Client: The target is an FHA domain-containing protein from Cystobacterineae: MLTLQIEDTRTGLVENRTLGDWLEHVSAGVSIGSAEDCTVRLVAQGIASHHARYYGLSNHRFLDVLDEDAEVHFLTQSVRRGVSKRVDYLPFTIGPYTLRFGEK

The starting nanobody is: QVQLQESGGGLVQAGGSLRLSCAASGSTPGIWITGWYRQAPGKQRELVAAIDSGGKLNYANSVKGRFTISRDNAANTVYLQMNSLKPEDTAVYYCNVLKAITEDEFDNYWGQGTQVTVSS

Co-folded model of the target and the binder:
Amino acid sequence: MLTLQIEDTRTGLVENRTLGDWLEHVSAGVSIGSAEDCTVRLVAQGIASHHARYYGLSNHRFLDVLDEDAEVHFLTQSVRRGVSKRVDYLPFTIGPYTLRFGEK
Amino acid sequence: QVQLQESGGGLVQAGGSLRLSCAASGSTPGIWITGWYRQAPGKQRELVAAIDSGGKLNYANSVKGRFTISRDNAANTVYLQMNSLKPEDTAVYYCNVLKAITEDEFDNYWGQGTQVTVSS
Repeated sequence: MLTLQIEDTRTGLVENRTLGDWLEHVSAGVSIGSAEDCTVRLVAQGIASHHARYYGLSNHRFLDVLDEDAEVHFLTQSVRRGVSKRVDYLPFTIGPYTLRFGEK
Repeated sequence: QVQLQESGGGLVQAGGSLRLSCAASGSTPGIWITGWYRQAPGKQRELVAAIDSGGKLNYANSVKGRFTISRDNAANTVYLQMNSLKPEDTAVYYCNVLKAITEDEFDNYWGQGTQVTVSS
């Protein structure tokens, strides 16, 4: 089971989601953004329509930034389009939201 | 700079077999994660199989038992053996390589793709 915790850093509210079969979502990739067709739809200032994609290859989990002007904060780094960032199950921040994937 | 050259695609009848190859050039020793993806017309690109530097394998459910990924490190080549092919396997097949730049950043390389067409 692929799980997702979302914290809205403006309010401190935490949402926990179950996204279903890990292999199905990892293979297709989990899109994150403000567009209605994103797997994880988040709407706020600083979030692009198609902001990022979370996916797996082998035992690793990667985050790609999809929008040229978008960024993701991971640990102490700003991640932008151009590389695949190995984030695994560590938290990362898009706009006001901190996201953390997990598997059970 | 890494360049990927796919080969082995073509037309085959249902029940047949093909073997795809992905040869990497310009590479240095290091951590590589190699995958095969496919994209049928009107569909999104989907993962078919992957192999990491430690040899761990992943397969899409739709190909388990029929497809086998393998690697020849001496030749810098990754193979996809496709058996018991079905018309729904028809797609352009892409080789993908993630090469470590740092501990947590990877360059992402794609081949140009090779067409696989399975007739009924």

Consultant: All structures and outcomes here are computed rather than measured, with each change in binding reflecting how a prediction rates that variant's interface.

Client: Numbering each chain sequentially, what happens with the binder swaps isoleucine 33 to tyrosine and leucine 98 to aspartate?

Consultant: Ile33 in CDR1 and Leu98 in CDR3 both rest on target Leu57 and Phe62. This candidate scores far below its parent, the starting design. It has no reliable pose, but a charge against that hydrophobic patch is a plausible cost.

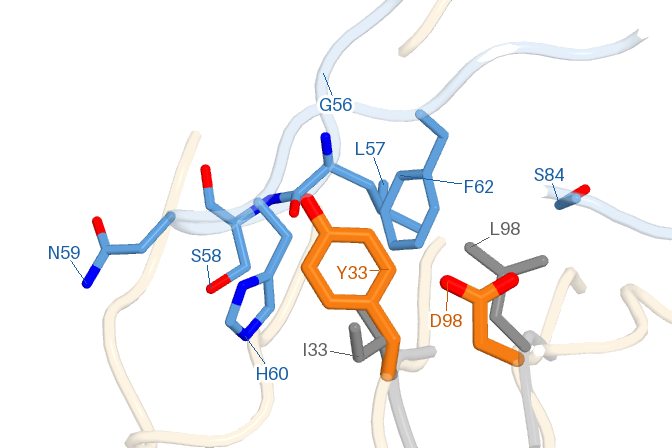
Isoleucine 33 to tyrosine and leucine 98 to aspartate are overlaid on the parent's pose, with old side chains gray, new ones orange and target residues, including Leu57 and Phe62, blue. Here and below, any dashes link polar atoms that lie close in one sampled model; the discussion ignores those that don't recur across predictions.

Client: What about isoleucine 33 to arginine alone?

Consultant: With that same contact on target Leu57 and Phe62 at stake, predicted binding is essentially unchanged, and the parent stays. Arg33 keeps only Leu57. Binder Ala50 and Lys56 lose contacts, while Ile101 and Asn108 gain them with target Val83 and Gly82, so the changes may cancel.

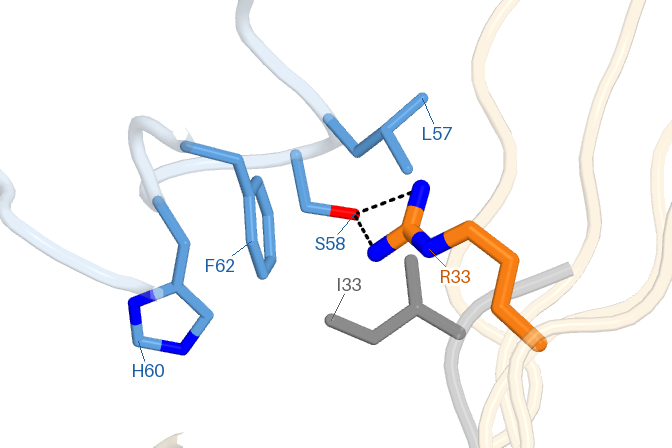
Isoleucine 33 to arginine appears beside target Leu57 and Phe62.

Client: And asparagine 58 to glutamate with phenylalanine 106 to tyrosine?

Consultant: Binder Asn58 in CDR2 touches target Ser58 and hydrogen-bonds to its backbone. Phe106 in CDR3 lies against target Phe62 and Arg86 and pairs backbones with Ser84. The candidate is predicted to bind better and becomes the parent. Both new residues keep those contacts. Among shifts elsewhere, binder Tyr37 meets target Leu57, and binder Leu47 and Asn108 gain hydrogen bonds to target Ser27 and Tyr55. These may help, but neither swap can be credited alone.

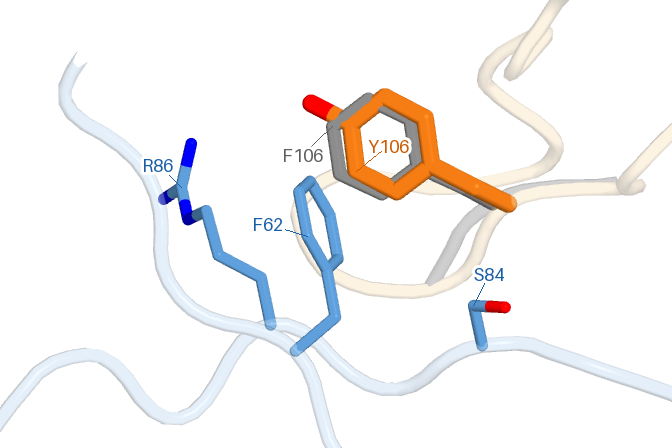
Phenylalanine 106 to tyrosine is shown with target Phe62, Ser84 and Arg86.

Client: How do tryptophan 32 to tyrosine and isoleucine 33 to valine fare?

Consultant: In this parent's CDR1, Trp32 has no steady contact, while Ile33 touches target Leu57 and His60. The pair is predicted to improve binding, and both swaps carry forward. Tyr32 nestles against target Ser58, His60 and Phe62, hydrogen-bonding to Ser58 and the Asn59 backbone, while binder Val33 keeps Leu57. A ring with a hydroxyl seems to suit this partly aromatic, partly polar spot, though valine may contribute too.

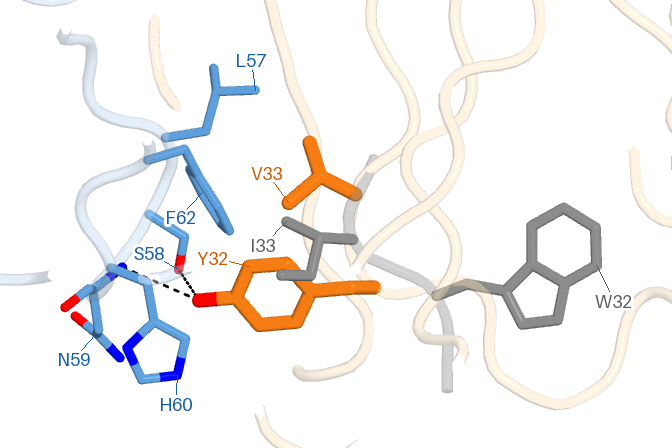
Tryptophan 32 to tyrosine and isoleucine 33 to valine appear with target Leu57, Ser58, Asn59, His60 and Phe62.

Client: What comes of tyrosine 32 to arginine with leucine 98 to aspartate?

Consultant: Tyr32 holds the contacts just described, and Leu98 leans on target Phe62. Predicted binding is far weaker, with no trustworthy placement of the binder. Putting two charged groups around Phe62 probably sacrifices hydrophobic packing.

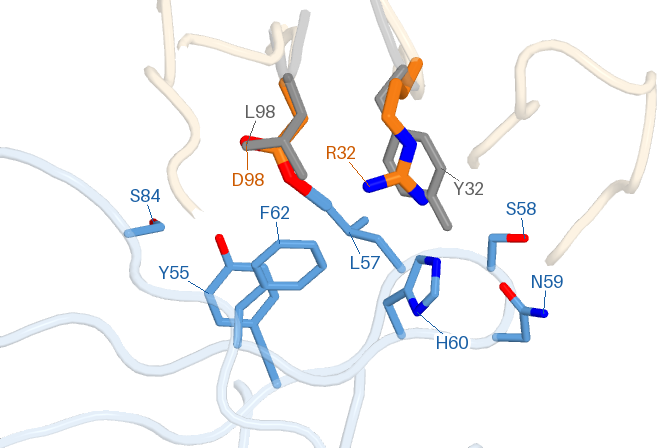
Tyrosine 32 to arginine and leucine 98 to aspartate are drawn near target Ser58, His60 and Phe62.

Client: Suppose the swaps are leucine 98 to glycine and tyrosine 106 to histidine?

Consultant: Both old side chains touch target Phe62, and Tyr106 also lies along target Arg86. The swaps are predicted to destabilize the complex greatly. The pose is uncertain, but glycine has no side chain and histidine is smaller and more polar, so Phe62 likely loses much of its cover.

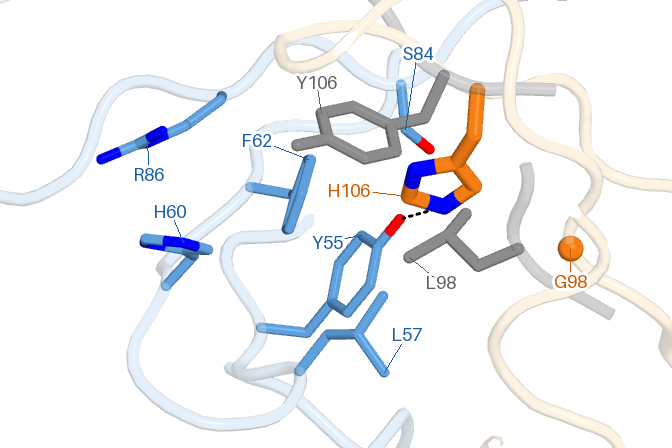
Leucine 98 to glycine and tyrosine 106 to histidine are shown with target Phe62 and Arg86.

Client: What does glutamate 58 to lysine do?

Consultant: Binder Glu58 hydrogen-bonds to the backbone of target Ser58. This single swap scores far below the parent and leaves no dependable pose. Asparagine and glutamate can both accept a hydrogen bond from a backbone amide, whereas lysine's charged side chain cannot, which may explain the difference.

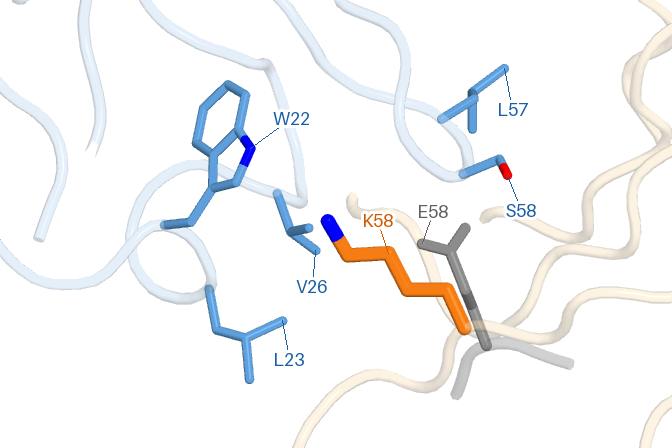
Binder glutamate 58 to lysine appears near target Leu57 and Ser58.

Client: And tyrosine 32 to serine with leucine 98 to phenylalanine?

Consultant: Tyr32 and Leu98 share target Phe62, with the tyrosine also bonding to the neighboring loop. The candidate is predicted to bind much worse, and its contacts are unresolved. Serine may be too short to span the tyrosine's site, and phenylalanine may crowd the leucine's.

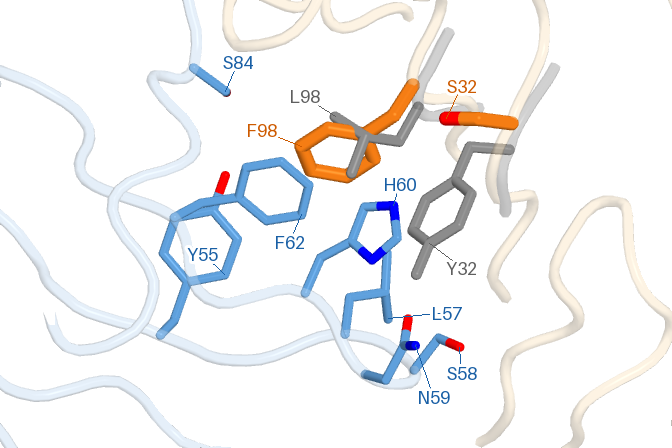
Tyrosine 32 to serine and leucine 98 to phenylalanine are drawn with target Leu57, His60 and Phe62.

Client: How about aspartate 104 to glycine and glutamate 105 to serine?

Consultant: Both CDR3 acids form salt bridges with target Lys85. Asp104 also pairs backbones with target Arg86, and Glu105 touches target Val83. Predicted binding is weaker. Gly104 retains the backbone bond and Ser105 hydrogen-bonds to Lys85, but both salt bridges vanish and binder Tyr32 loses some contacts. The lysine appears to prefer charged partners.

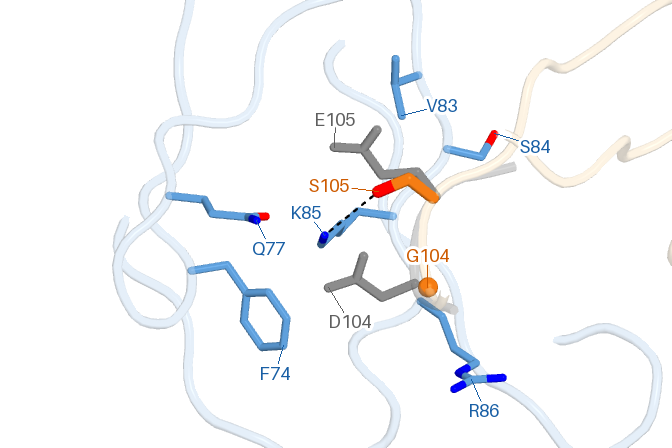
Aspartate 104 to glycine and glutamate 105 to serine appear beside target Val83, Lys85 and Arg86.

Client: What follows from glutamate 105 to histidine and tyrosine 106 to aspartate?

Consultant: Glu105 meets target Val83 and Lys85, while Tyr106 covers target Phe62 and Arg86. These swaps are predicted to impair binding severely. No clear pose emerges, though giving up a salt bridge and an aromatic contact together is a likely cause.

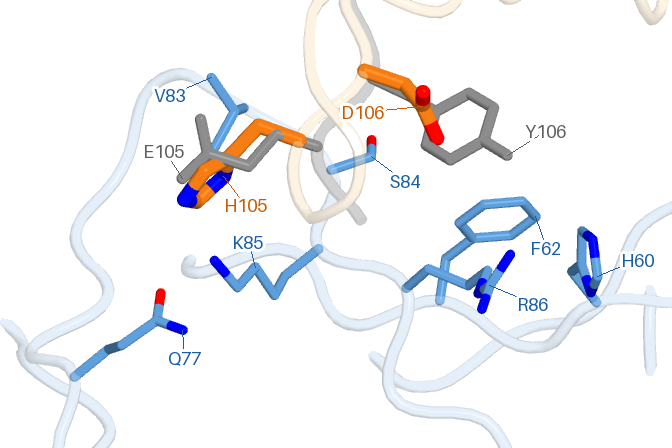
Glutamate 105 to histidine and tyrosine 106 to aspartate are overlaid on the parent's pose near target Phe62, Lys85 and Arg86.

Client: And asparagine 108 to histidine?

Consultant: Asn108 in CDR3 hydrogen-bonds to target Ser84. This candidate scores far above the parent and replaces it. His108 bonds to target Tyr55 instead, and binder Glu105 adds a salt bridge to target Arg80, although binder Glu103 loses its backbone bond to target Arg86. The ring may seat the loop more favorably along the target's strands.

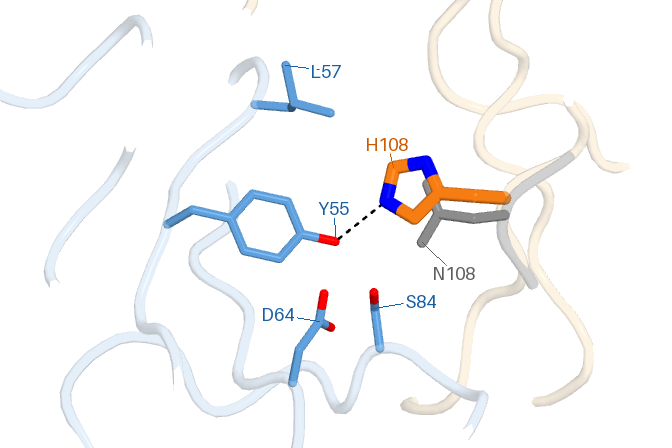
Asparagine 108 to histidine is shown with target Tyr55 and Ser84.

Client: What about lysine 56 to tryptophan with glutamate 105 to threonine?

Consultant: Lys56 in CDR2 hydrogen-bonds to target Asn59, and Glu105 now bridges target Arg80 and Lys85. The pair is predicted to bind far worse. Trp56 rests on target Ser58, while Thr105 keeps target Val83 and hydrogen-bonds to Lys85. The lost salt bridges could matter, as could binder Tyr32 letting go of target Ser58 and Asn59.

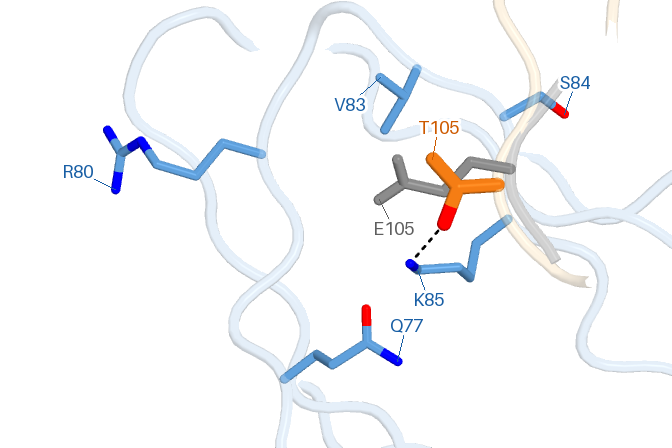
Glutamate 105 to threonine appears with target Arg80, Val83 and Lys85.

Client: How do leucine 98 to glutamate and glutamate 105 to glycine compare with the parent?

Consultant: Leu98 touches target Phe62, and Glu105 pairs with target Arg80 and Lys85. The candidate scores far below it, without a credible pose. An acid is removed from positive partners and another placed by a hydrophobic ring, so both swaps are plausibly costly.

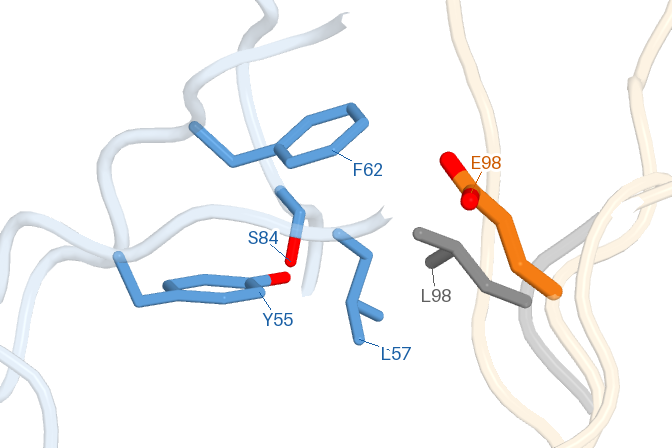
Leucine 98 to glutamate is overlaid on the parent's pose beside target Leu57 and Phe62.

Client: And glutamate 105 to serine with tyrosine 106 to phenylalanine?

Consultant: Glu105 makes those salt bridges, next to Tyr106 on target Phe62 and Arg86. Predicted binding is much weaker. Phe106 preserves the tyrosine's contacts, but Ser105 offers only a hydrogen bond to target Lys85, and binder Tyr32 loses its hydrogen bonds. The missing charge is a reasonable suspect, though the swaps are not separated.

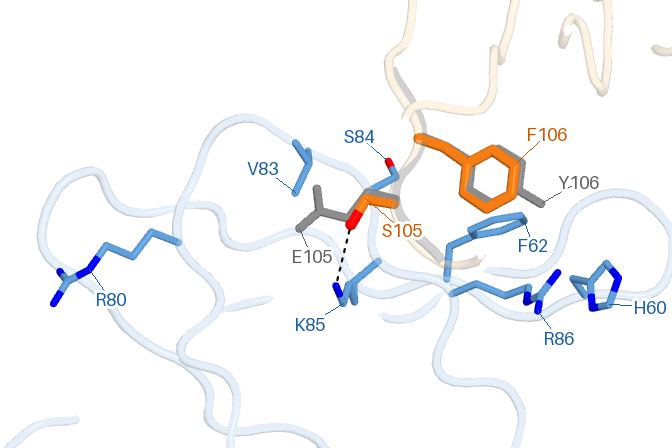
Glutamate 105 to serine and tyrosine 106 to phenylalanine are drawn with target Phe62, Arg80, Lys85 and Arg86.

Client: What happens with tyrosine 32 to tryptophan and histidine 108 to asparagine, restoring both starting residues?

Consultant: Tyr32 bonds to target Ser58 and Asn59, and His108 to target Tyr55. Reverting them is predicted to destabilize the complex substantially. Trp32 contacts target Leu57, Ser58, His60 and Phe62 without hydrogen bonds, and binder Tyr106 slips off target Arg86, both possible costs. Asn108 bonds to target Tyr55 and Ser84, so a Tyr55 bond alone does not explain histidine's advantage.

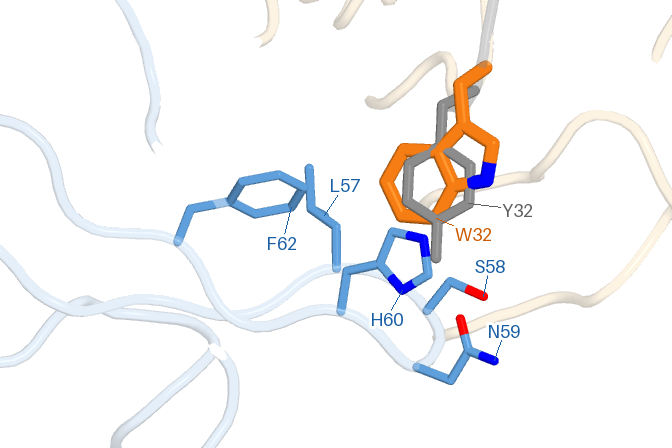
Tyrosine 32 to tryptophan appears among target Leu57, Ser58, Asn59, His60 and Phe62.

Client: What of leucine 98 to phenylalanine with isoleucine 101 to phenylalanine?

Consultant: Leu98 sits on target Phe62, while Ile101 in CDR3 only grazes target Val83. The candidate is predicted to bind far worse and cannot be placed reliably. Hydrophobicity alone seems insufficient, perhaps because rigid rings fit poorly where branched chains sat.

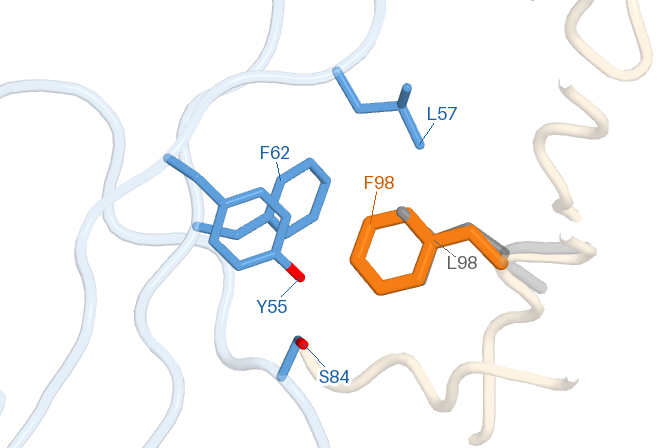
Leucine 98 to phenylalanine is shown near target Tyr55, Leu57 and Phe62.

Client: And aspartate 104 to serine with tyrosine 106 to arginine?

Consultant: Asp104 pairs with target Lys85, and Tyr106 lies against target Phe62 and Arg86. Together the swaps are predicted to impair binding greatly. There is no firm pose, but removing an acid and adding a positive charge probably works against this basic stretch of the target.

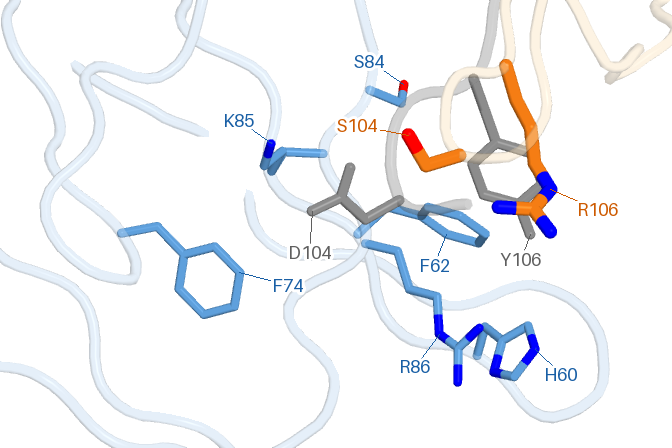
Aspartate 104 to serine and tyrosine 106 to arginine are overlaid on the parent's pose by target Phe62, Lys85 and Arg86.

Client: How about leucine 98 to asparagine and glutamate 105 to glutamine?

Consultant: Leu98 contacts target Phe62, and Glu105 reaches target Arg80, Val83 and Lys85. This candidate scores far below the parent, with its pose unsettled. Both swaps roughly preserve size, which suggests that hydrophobicity at 98, charge at 105 or both matter.

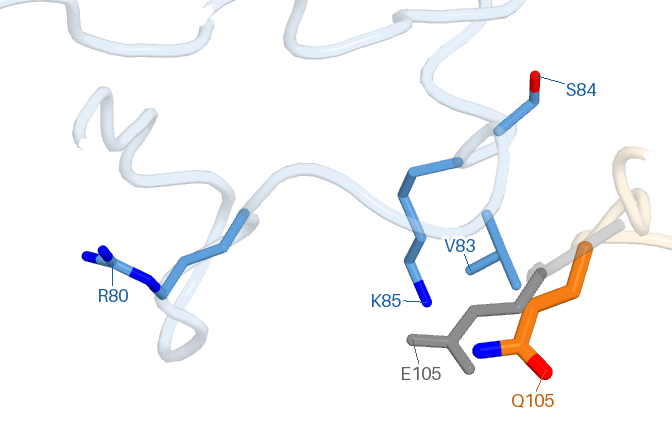
Glutamate 105 to glutamine appears beside target Arg80, Val83 and Lys85.

Client: What do tyrosine 32 to isoleucine and aspartate 52 to serine do?

Consultant: Tyr32 spans target Ser58, Asn59, His60 and Phe62, and Asp52 in CDR2 touches and hydrogen-bonds to the same serine. Predicted binding is far weaker. Ile32 merely brushes His60 and Phe62, and Ser52 hardly reaches Ser58. Binder Lys56 and Ile101 gain contacts with target Ser58 and Val83, apparently too little to replace the hydrogen bonds.

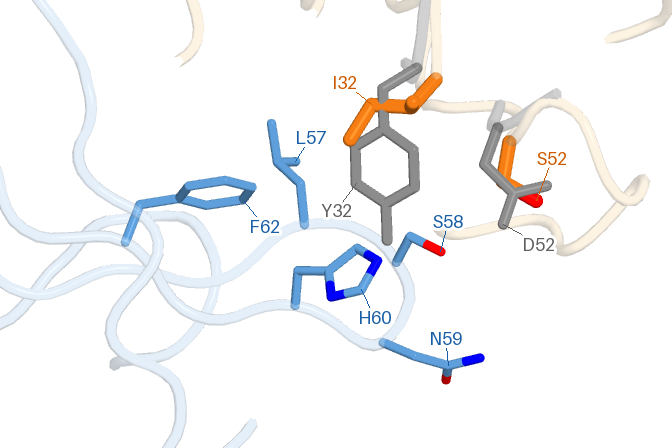
Tyrosine 32 to isoleucine and aspartate 52 to serine are drawn with target Ser58, Asn59, His60 and Phe62.

Client: Which design is best overall?

Consultant: It combines tryptophan 32 to tyrosine, isoleucine 33 to valine, asparagine 58 to glutamate, phenylalanine 106 to tyrosine and asparagine 108 to histidine. It is predicted to bind far better than the start, with a confidently modelled interface: QVQLQESGGGLVQAGGSLRLSCAASGSTPGIYVTGWYRQAPGKQRELVAAIDSGGKLEYANSVKGRFTISRDNAANTVYLQMNSLKPEDTAVYYCNVLKAITEDEYDHYWGQGTQVTVSS

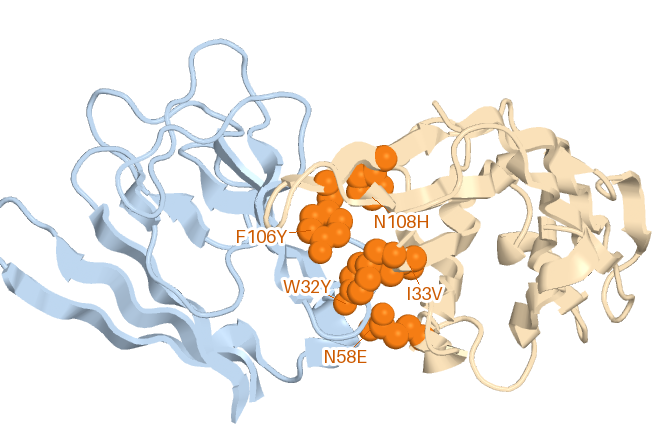
The whole complex shows the target in pale blue and the binder in pale orange, with side chains that differ from the start as orange spheres.

Client: So what does this target want from a binder?

Consultant: The predictions favor a CDR3 whose backbone pairs with target Ser84 and Arg86, with acids at binder positions 104 and 105 facing target Lys85 and Arg80. Around target Phe62, they favor leucine at binder position 98 and an aromatic ring, tyrosine or phenylalanine, at 106. Histidine at 108, beside target Tyr55, is the only gain traced to a single swap. The target's Ser58 and Asn59 loop suits hydrogen-bonding partners, here binder Tyr32, Asp52, Lys56 and Glu58, while framework Leu47 covers target Ser27 and Leu57.

Binder position 33 appears tolerant, but the predictions disfavor lysine at 58. They also argue against neutralizing 104 or 105, replacing Tyr32, putting a charge at 106, or making 98 polar, tiny or aromatic, although those warnings all come from paired swaps.